The target is a DUF2188 domain-containing protein: MDESRYVVRIHPEQGGWWVTRPQWSPLRYLREQGALENAELMAKLHCLTTGQPSGVVLDTADGERVVRRYG

The starting design is an 82-residue minibinder: DIVPAIAGIAANLANDPLPSLPALREILRLIKKLIRDAVANESATGDPRVARRAGRQALRGFLKIYRRVRRRARRRARRENQ

Co-folded model of the target and the binder:
């Protein structure tokens, strides 16, 4: 488990798709694909700008799924 | 809200480590894509004019910091070529 990894999380809630990052307000997207694309962009940008490994995790009622890793 | 999100990325960019020039090009490309996609999402769910204004604000703020970092990266690259 990568305890130092910067994780951008996506979850469905209230008819939308929410993207959460450490220490930032959630962002809401209308569709799952939009949330996924933007979460991937944010995680990749975090890796490129800081050197910290990052990733995207999809949180659903069925559990967590790692979508992407960077670094 | 895309403006604070982009501002956070810009702050990270301004800190160490200093990216290479190719990495800076890729970072700018990704920022523009992120803003474009966010504006499209907000336009579909709200007022397109407000969304476009927020996108321009985010990009302007990012570019201010980006240009400063790029100048530092160019100076480093020139020193390495001497």
């Amino acid at each position: 488990m990568d305890e130092s990894r910067y994780v951008v999380r996506i979850h469905p809630e209230q008819g939308g798709w929410w993207v959460t990052r450490p220490q930032w307000s959630p962002l809401r997207y209308l569709r799952e694909q939009g949330a996924l694309e933007n979460a991937e962009l944010m995680a990749k940008l975090h890796c490129l700008t800081t050197g910290q490994p990052s990733g995207v995790v999809l949180d659903t009622a069925d559990g967590e799924r790692v979508v992407r890793r960077y670094g | 809200d895309i403006v604070p999100a982009i501002a956070g990325i810009a702050a990270n960019l301004a800190n160490d480590p200093l990216p290479s020039l190719p990495a800076l090009r890729e970072i700018l490309r990704l920022i523009k894509k992120l803003i474009r996609d966010a504006v499209a999402n907000e336009s579909a769910t709200g007022d397109p004019r407000v969304a476009r204004r927020a996108g321009r604000q985010a990009l302007r703020g990012f570019l201010k910091i980006y240009r400063r970092v790029r100048r530092r990266a160019r100076r480093r690259a020139r020193r390495e070529n001497q």

The site centres on a target helix presenting Glu37, Asn38, Leu41, Met42, Lys44, Leu45, Leu48, Thr49 and Thr50, with target Arg28, Tyr29 and Leu30 alongside. The binder meets it mainly through its second helix, with help from its first. All structures and binding outcomes here are computed, not measured.

## Step 1: G8L/L34Y/A38G

Q: Should G8L/L34Y/A38G be considered a downgrade from the starting design?

A: Yes, a predicted downgrade. Originally, binder Leu34 rests against target Met42, binder Gly8 grazes target Trp24, and binder Ala38 has no stable partner. The variant cannot be placed reliably on the target, and no single mutation can take the blame.

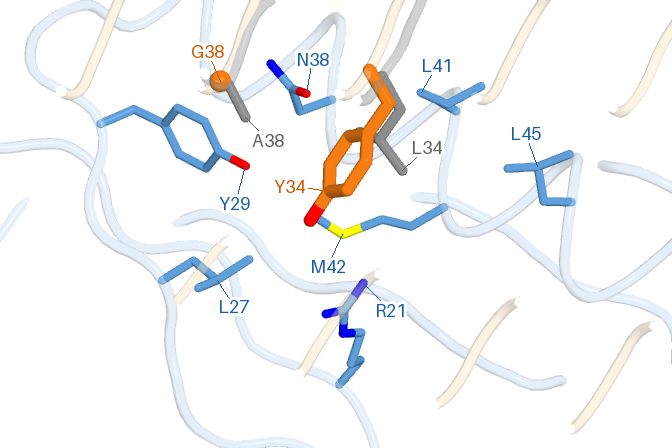
L34Y/A38G near target Tyr29, Leu41 and Met42, with old side chains gray, new ones orange and target residues blue. These views use one predicted model apiece and draw its polar contacts as dashes; the text counts only contacts that most of the models share.

## Step 2: D47N

Q: How is binding affected by D47N?

A: Hardly at all, by prediction. This binder loop position makes no lasting target contact as either aspartate or asparagine. The mutation is not kept.

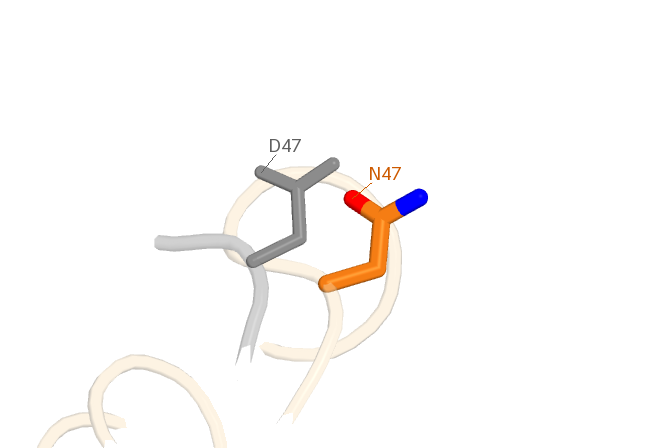
D47N, with no target residue near enough to draw.

## Step 3: N12A/E26W/L34K

Q: Does N12A/E26W/L34K weaken the interaction?

A: Yes, the modelled interaction weakens. The mutations replace binder Asn12, Glu26 and Leu34, which respectively touch target Thr50, form a salt bridge with target Lys44 and lean on target Met42. No dependable bound arrangement emerges.

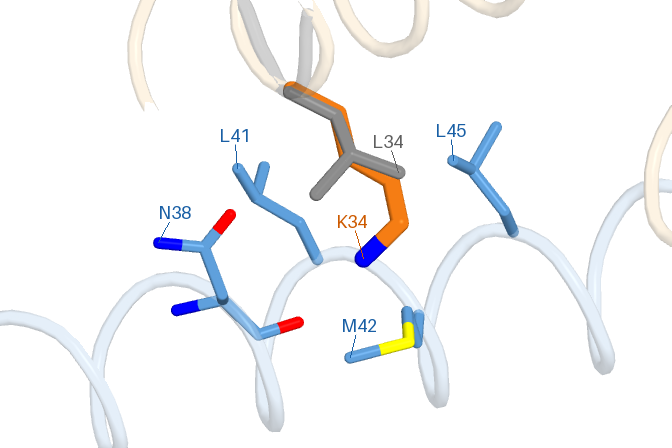
L34K, overlaid on the earlier design's pose, near target Leu41, Met42 and Leu45.

## Step 4: N12H/L13Y/L30Y

Q: Would N12H/L13Y/L30Y make a stronger or weaker binder?

A: Weaker, by prediction. Binder Leu30 nestles among target Leu41, Lys44 and Leu45, while binder Asn12 and Leu13 meet target Thr50 and Thr49. Larger rings may crowd these spots, but the variant's placement is too uncertain to tell.

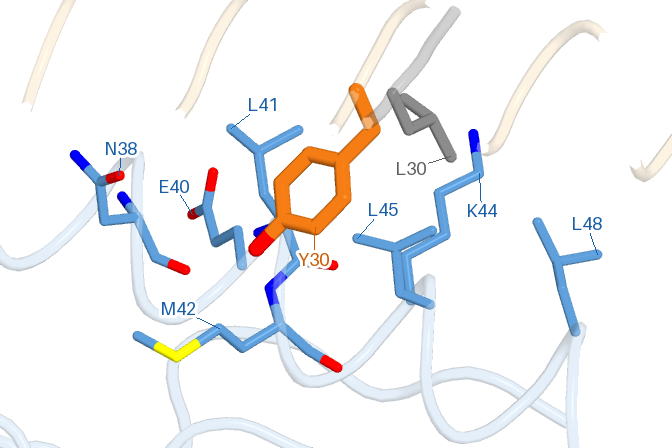
L30Y, overlaid on the earlier design's pose, near target Leu41, Lys44 and Leu45.

## Step 5: I27M/D37G/N41D

Q: Is I27M/D37G/N41D a downgrade from the best design so far?

A: Yes, a computed downgrade, with no trustworthy complex. Beforehand, binder Ile27 lies against target Leu48 and Thr49, binder Asp37 touches target Asn38, and binder Asn41 hydrogen-bonds to the backbone of target Arg28. Glycine may also loosen the binder helix, though the effects cannot be separated.

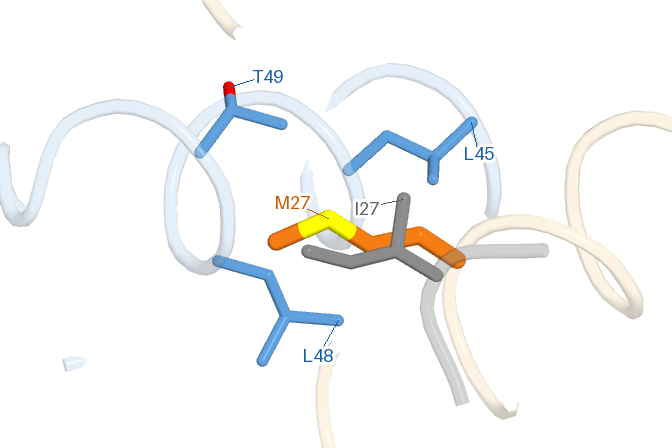
I27M near target Leu45, Leu48 and Thr49.

## Step 6: I31R

Q: How does I31R affect binding?

A: Negatively, in the prediction. Binder Ile31 sits against target Leu45, a nonpolar partner that probably offers little to a charged arginine. The variant finds no convincing fit.

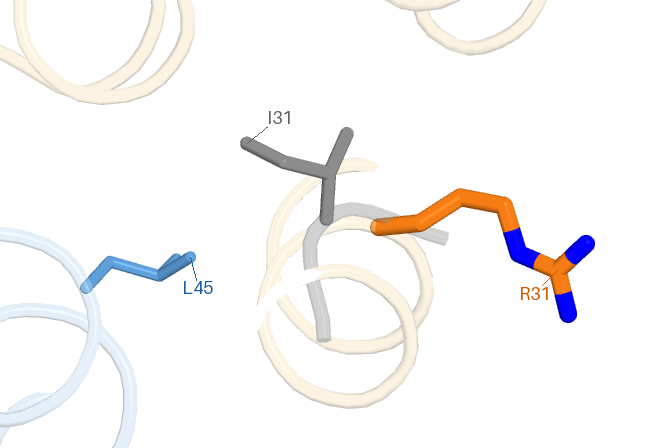
I31R, overlaid on the earlier design's pose, beside target Leu45.

## Step 7: L34Q

Q: Does L34Q loosen the binder's hold?

A: Yes, the predicted hold weakens, and the bound geometry becomes uncertain. Binder Leu34 contacts target Met42, and a polar amide is likely a poor substitute in that greasy pairing.

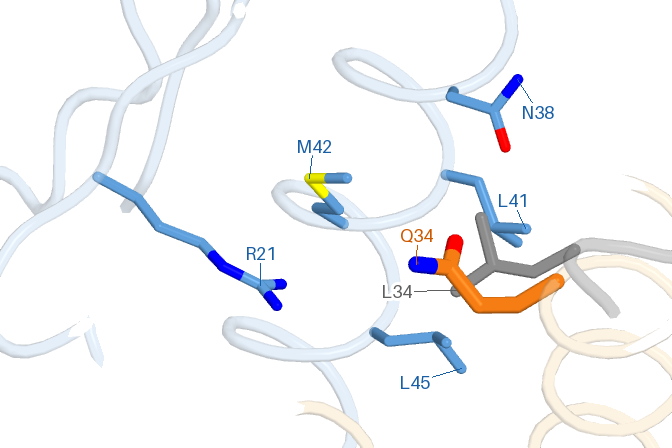
L34Q near target Leu41, Met42 and Leu45.

## Step 8: K33F

Q: With K33F, is the binder stronger or weaker?

A: Weaker, as modelled. Binder Lys33 lies along target Leu41. Phenylalanine might seem a natural partner for leucine, but the variant has no reliable placement, and the contacts don't explain why.

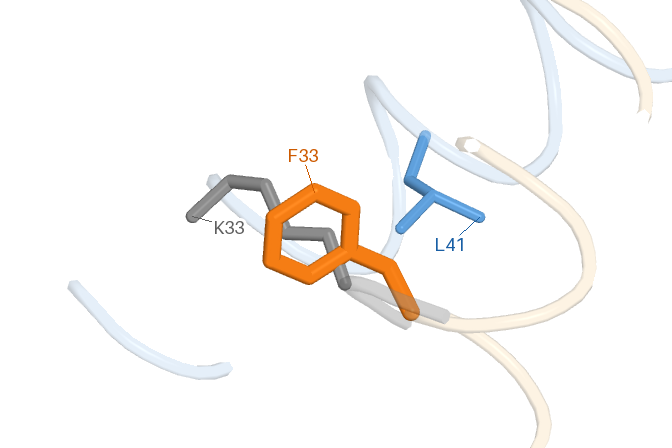
K33F beside target Leu41.

## Step 9: G8L/I9Y/I27L

Q: Does G8L/I9Y/I27L count as a downgrade?

A: Yes, it is predicted to be one. Binder Gly8 skims target Trp24, binder Ile9 skims target Leu45 and Thr49, and binder Ile27 rests on target Leu48 and Thr49. Extra bulk on the first helix may interfere, but there is no credible complex to check. The starting design remains the best so far.

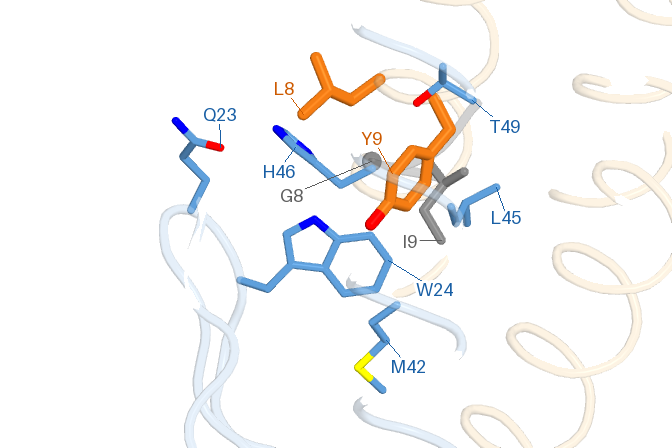
G8L/I9Y near target Trp24, Leu45 and Thr49.

## Step 10: D37N

Q: What does D37N do to binding?

A: It improves predicted binding greatly. Binder Asp37, on the second helix, touches target Asn38 but holds a negative charge close to target Glu37. Asparagine is similar in size, neutral, and able to donate hydrogen bonds. It keeps that contact and hydrogen-bonds to target Tyr29, Glu37 and the backbone of Gly34.

The gain probably comes from turning a repulsive neighbour into a bonding partner. D37N is carried forward.

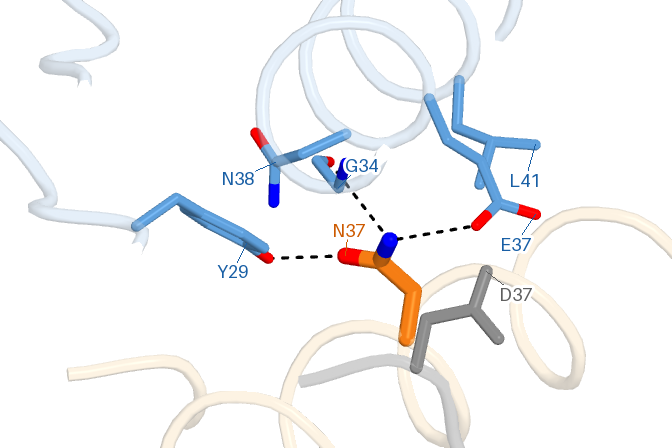
D37N among target Tyr29, Gly34, Glu37 and Asn38.

## Step 11: N12Y

Q: Does adding N12Y weaken the interaction?

A: Yes, the computed interaction is far weaker. Tyrosine keeps binder Asn12's contact with target Thr50 and reaches target His46. However, binder Leu13 loses target Thr49, and binder Asn37 loses its hydrogen bond and packing with target Tyr29. The large ring may shift the whole binder.

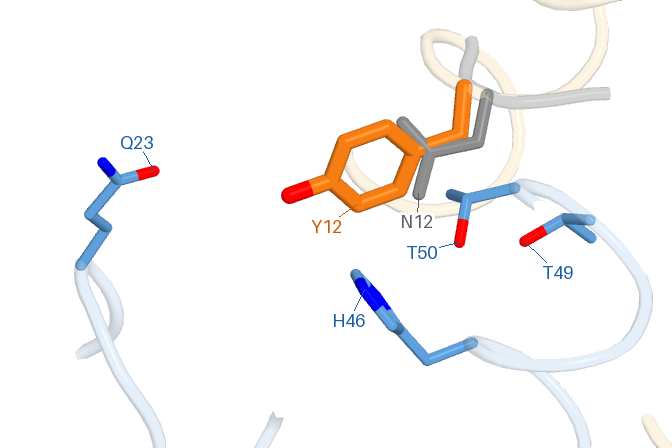
N12Y near target His46, Thr49 and Thr50.

## Step 12: A5V/A38M/T45Q

Q: Would you call the A5V/A38M/T45Q variant a stronger or weaker binder?

A: Stronger, by prediction. Binder Ala5 only brushes target Arg21 and Trp24, whereas valine settles against target Met42. Binder Gln45 keeps threonine's contact with target Leu30 and adds hydrogen bonds to the side chain and backbone of target Arg28. Binder Met38, like the alanine before it, touches the target only lightly.

Elsewhere, binder Asn37 gains a hydrogen bond to target Asn38, while binder Leu34 loses contact with that residue and binder Asn41 loses a bond to the backbone of target Leu30. Valine's added nonpolar surface and glutamine's longer reach are both plausible contributors, but neither is tested alone. All three mutations join D37N in the best design so far.

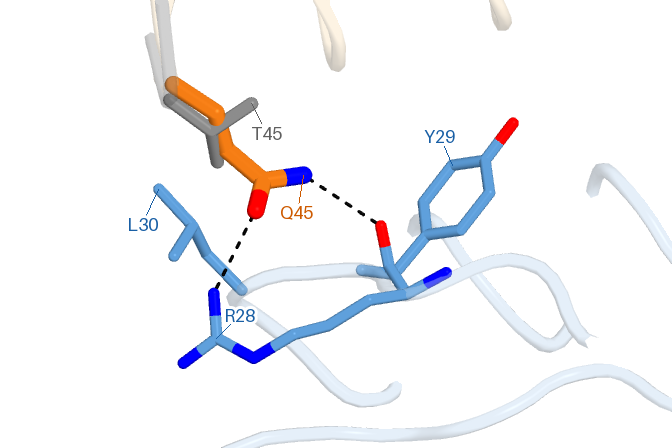
T45Q beside target Arg28, Tyr29 and Leu30.

## Step 13: L13K

Q: Should L13K be considered a downgrade from the best design so far?

A: Yes, a large predicted downgrade. Binder Leu13 presses against target Thr49, which lysine scarcely reaches, and binder Asp16 also loses target Thr50. A compact nonpolar side chain seems to help seat this end of the interface.

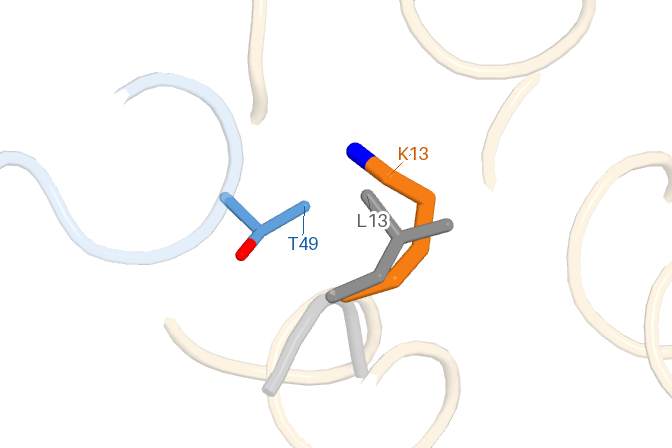
L13K beside target Thr49.

## Step 14: I9E/I27M/I31K

Q: How is binding affected by I9E/I27M/I31K?

A: Negatively, as computed. All three binder isoleucines contact target Leu45. Afterwards, binder Glu9 forms a salt bridge with target Arg21 instead, binder Met27 retains only target Leu48 and Thr49, and binder Lys31 just grazes target Leu45.

Binder Glu26 also trades its salt bridge for contact with target Leu48, and binder Leu30 loses target Leu41. The new charge pair apparently cannot make up for the lost packing.

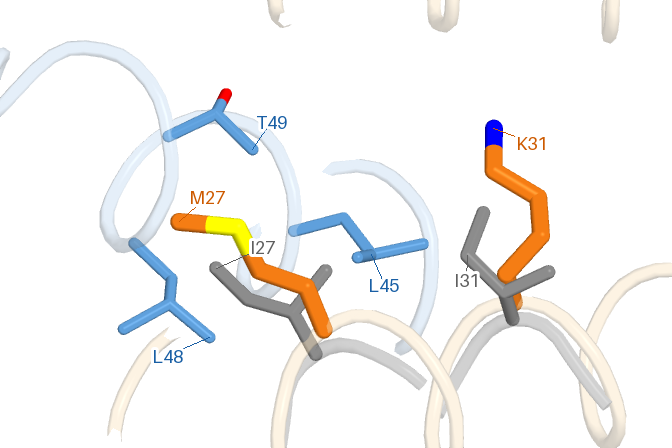
I27M/I31K near target Leu45, Leu48 and Thr49.

## Step 15: N41S

Q: Does N41S weaken the interaction?

A: No, the predicted interaction is essentially unaffected. Serine preserves binder Asn41's hydrogen bond to the backbone of target Arg28 and its contact with target Tyr29, while binder Met38 settles onto target Leu27. Either small polar side chain seems adequate, and asparagine stays.

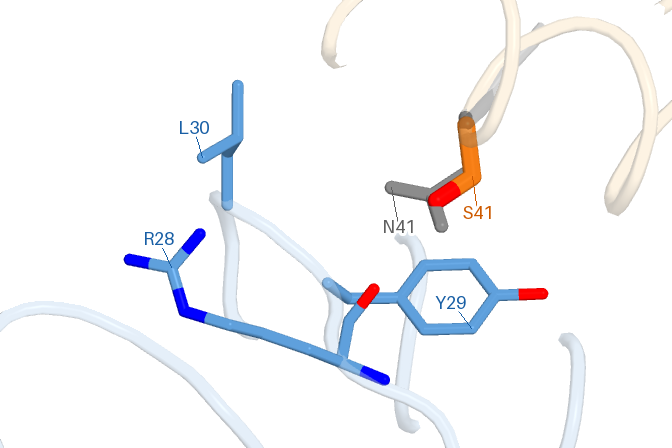
N41S beside target Arg28, Tyr29 and Leu30.

## Step 16: N12G/I31L/L34D

Q: Would N12G/I31L/L34D give a stronger or weaker binder?

A: Far weaker, in the prediction. Binder positions 12 and 31 keep only faint contact with target Thr50 and Leu45, respectively. Binder Asp34 forms a salt bridge with target Arg21 and still meets target Leu41 and Leu45, but gives up leucine's contact with target Met42.

Binder Pro4 and Val5 gain contacts around target Trp24, while binder Ile27, Leu30 and Asn37 each lose an interaction. A charge on the nonpolar patch is a likely cost, though it is not isolated here.

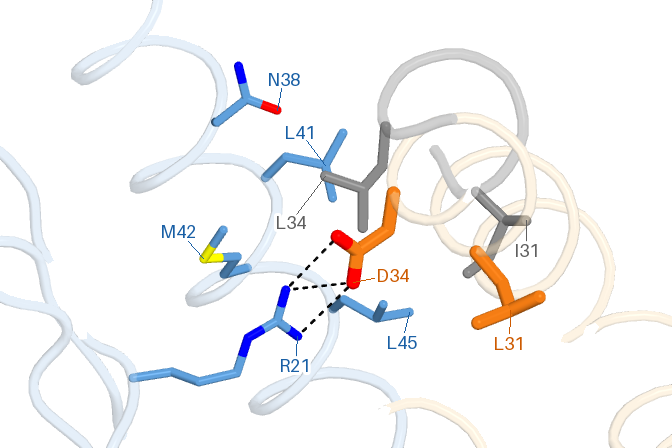
I31L/L34D near target Arg21, Leu41, Met42 and Leu45.

## Step 17: K33E

Q: Is K33E a downgrade?

A: No, it is modelled as essentially a lateral move. Glutamate lies against target Leu41 as binder Lys33 does, and its like charge near target Glu37 carries no evident cost. The carbon stretch of either side chain may be what matters. Lysine stays.

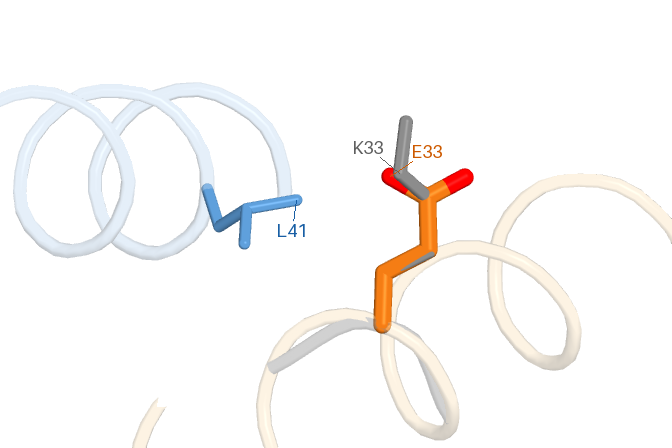
K33E beside target Leu41.

## Step 18: L34K

Q: How does L34K on its own affect binding?

A: Very negatively, by prediction. Binder Leu34 fits among target Leu41, Met42 and Leu45, and with lysine no reliable complex emerges. Burying a charge there is probably costly, consistent with the losses in every other variant that replaces this leucine.

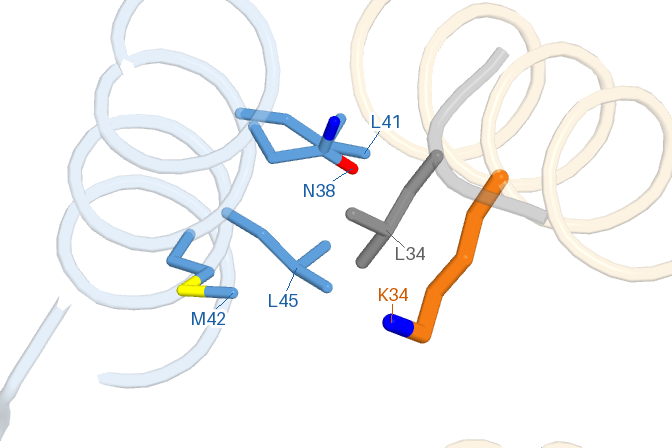
L34K near target Leu41, Met42 and Leu45.

## Step 19: L30M

Q: Does L30M weaken the binder's grip?

A: No, the expected grip is about the same. Methionine, also nonpolar, matches binder Leu30's contacts with target Leu41, Lys44 and Leu45. The salt bridge from binder Glu26 to target Lys44 disappears, suggesting it is dispensable. The mutation is not kept.

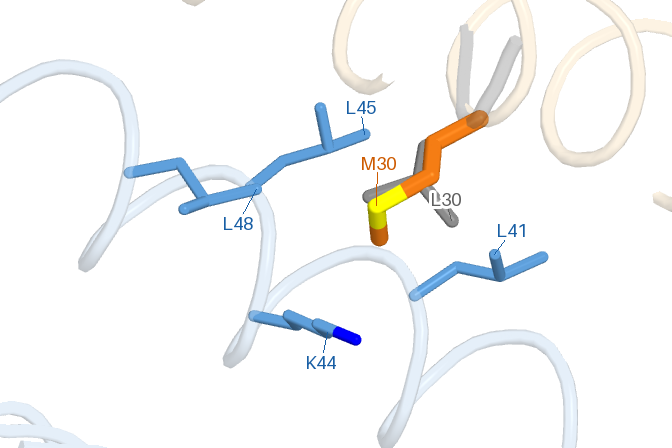
L30M among target Leu41, Lys44, Leu45 and Leu48.

## What this target wants

The best design overall carries A5V/D37N/A38M/T45Q. It has a confidently modelled interface and is predicted to bind far better than the start.

Its sequence is: DIVPVIAGIAANLANDPLPSLPALREILRLIKKLIRNMVANESAQGDPRVARRAGRQALRGFLKIYRRVRRRARRRARRENQ

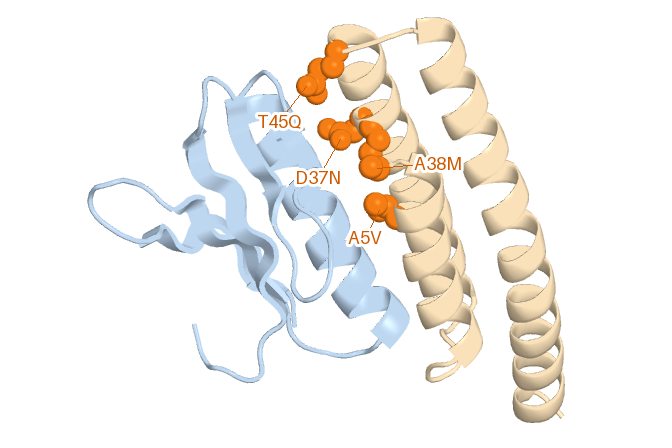
The final complex, with the target pale blue, the binder pale orange and side chains that differ from the start as orange spheres.

The predictions favor a nonpolar core over target Leu41, Met42, Leu45, Leu48 and Thr49. The binder supplies it through Ile27, Leu30, Ile31 and Leu34 on its second helix and Val5, Ile9 and Leu13 on its first. Single mutations make the clearest case for binder Leu13, Ile31 and Leu34, while methionine serves about as well as leucine at binder position 30.

Beside that core, they favor neutral hydrogen-bonding side chains. Most important is binder Asn37, facing target Tyr29, Gly34, Glu37 and Asn38. Asparagine or serine at binder position 41 reaches the backbone of target Arg28. Binder Gln45 bonds to the same arginine, although its benefit is seen only together with A5V/A38M.

The predictions argue against charged or polar replacements in the core, even in variants that gain a salt bridge, and against aspartate at binder position 37, tyrosine at 12 and phenylalanine at 33. Charge matters less elsewhere: binder position 33 accepts lysine or glutamate, and loop position 47 accepts aspartate or asparagine.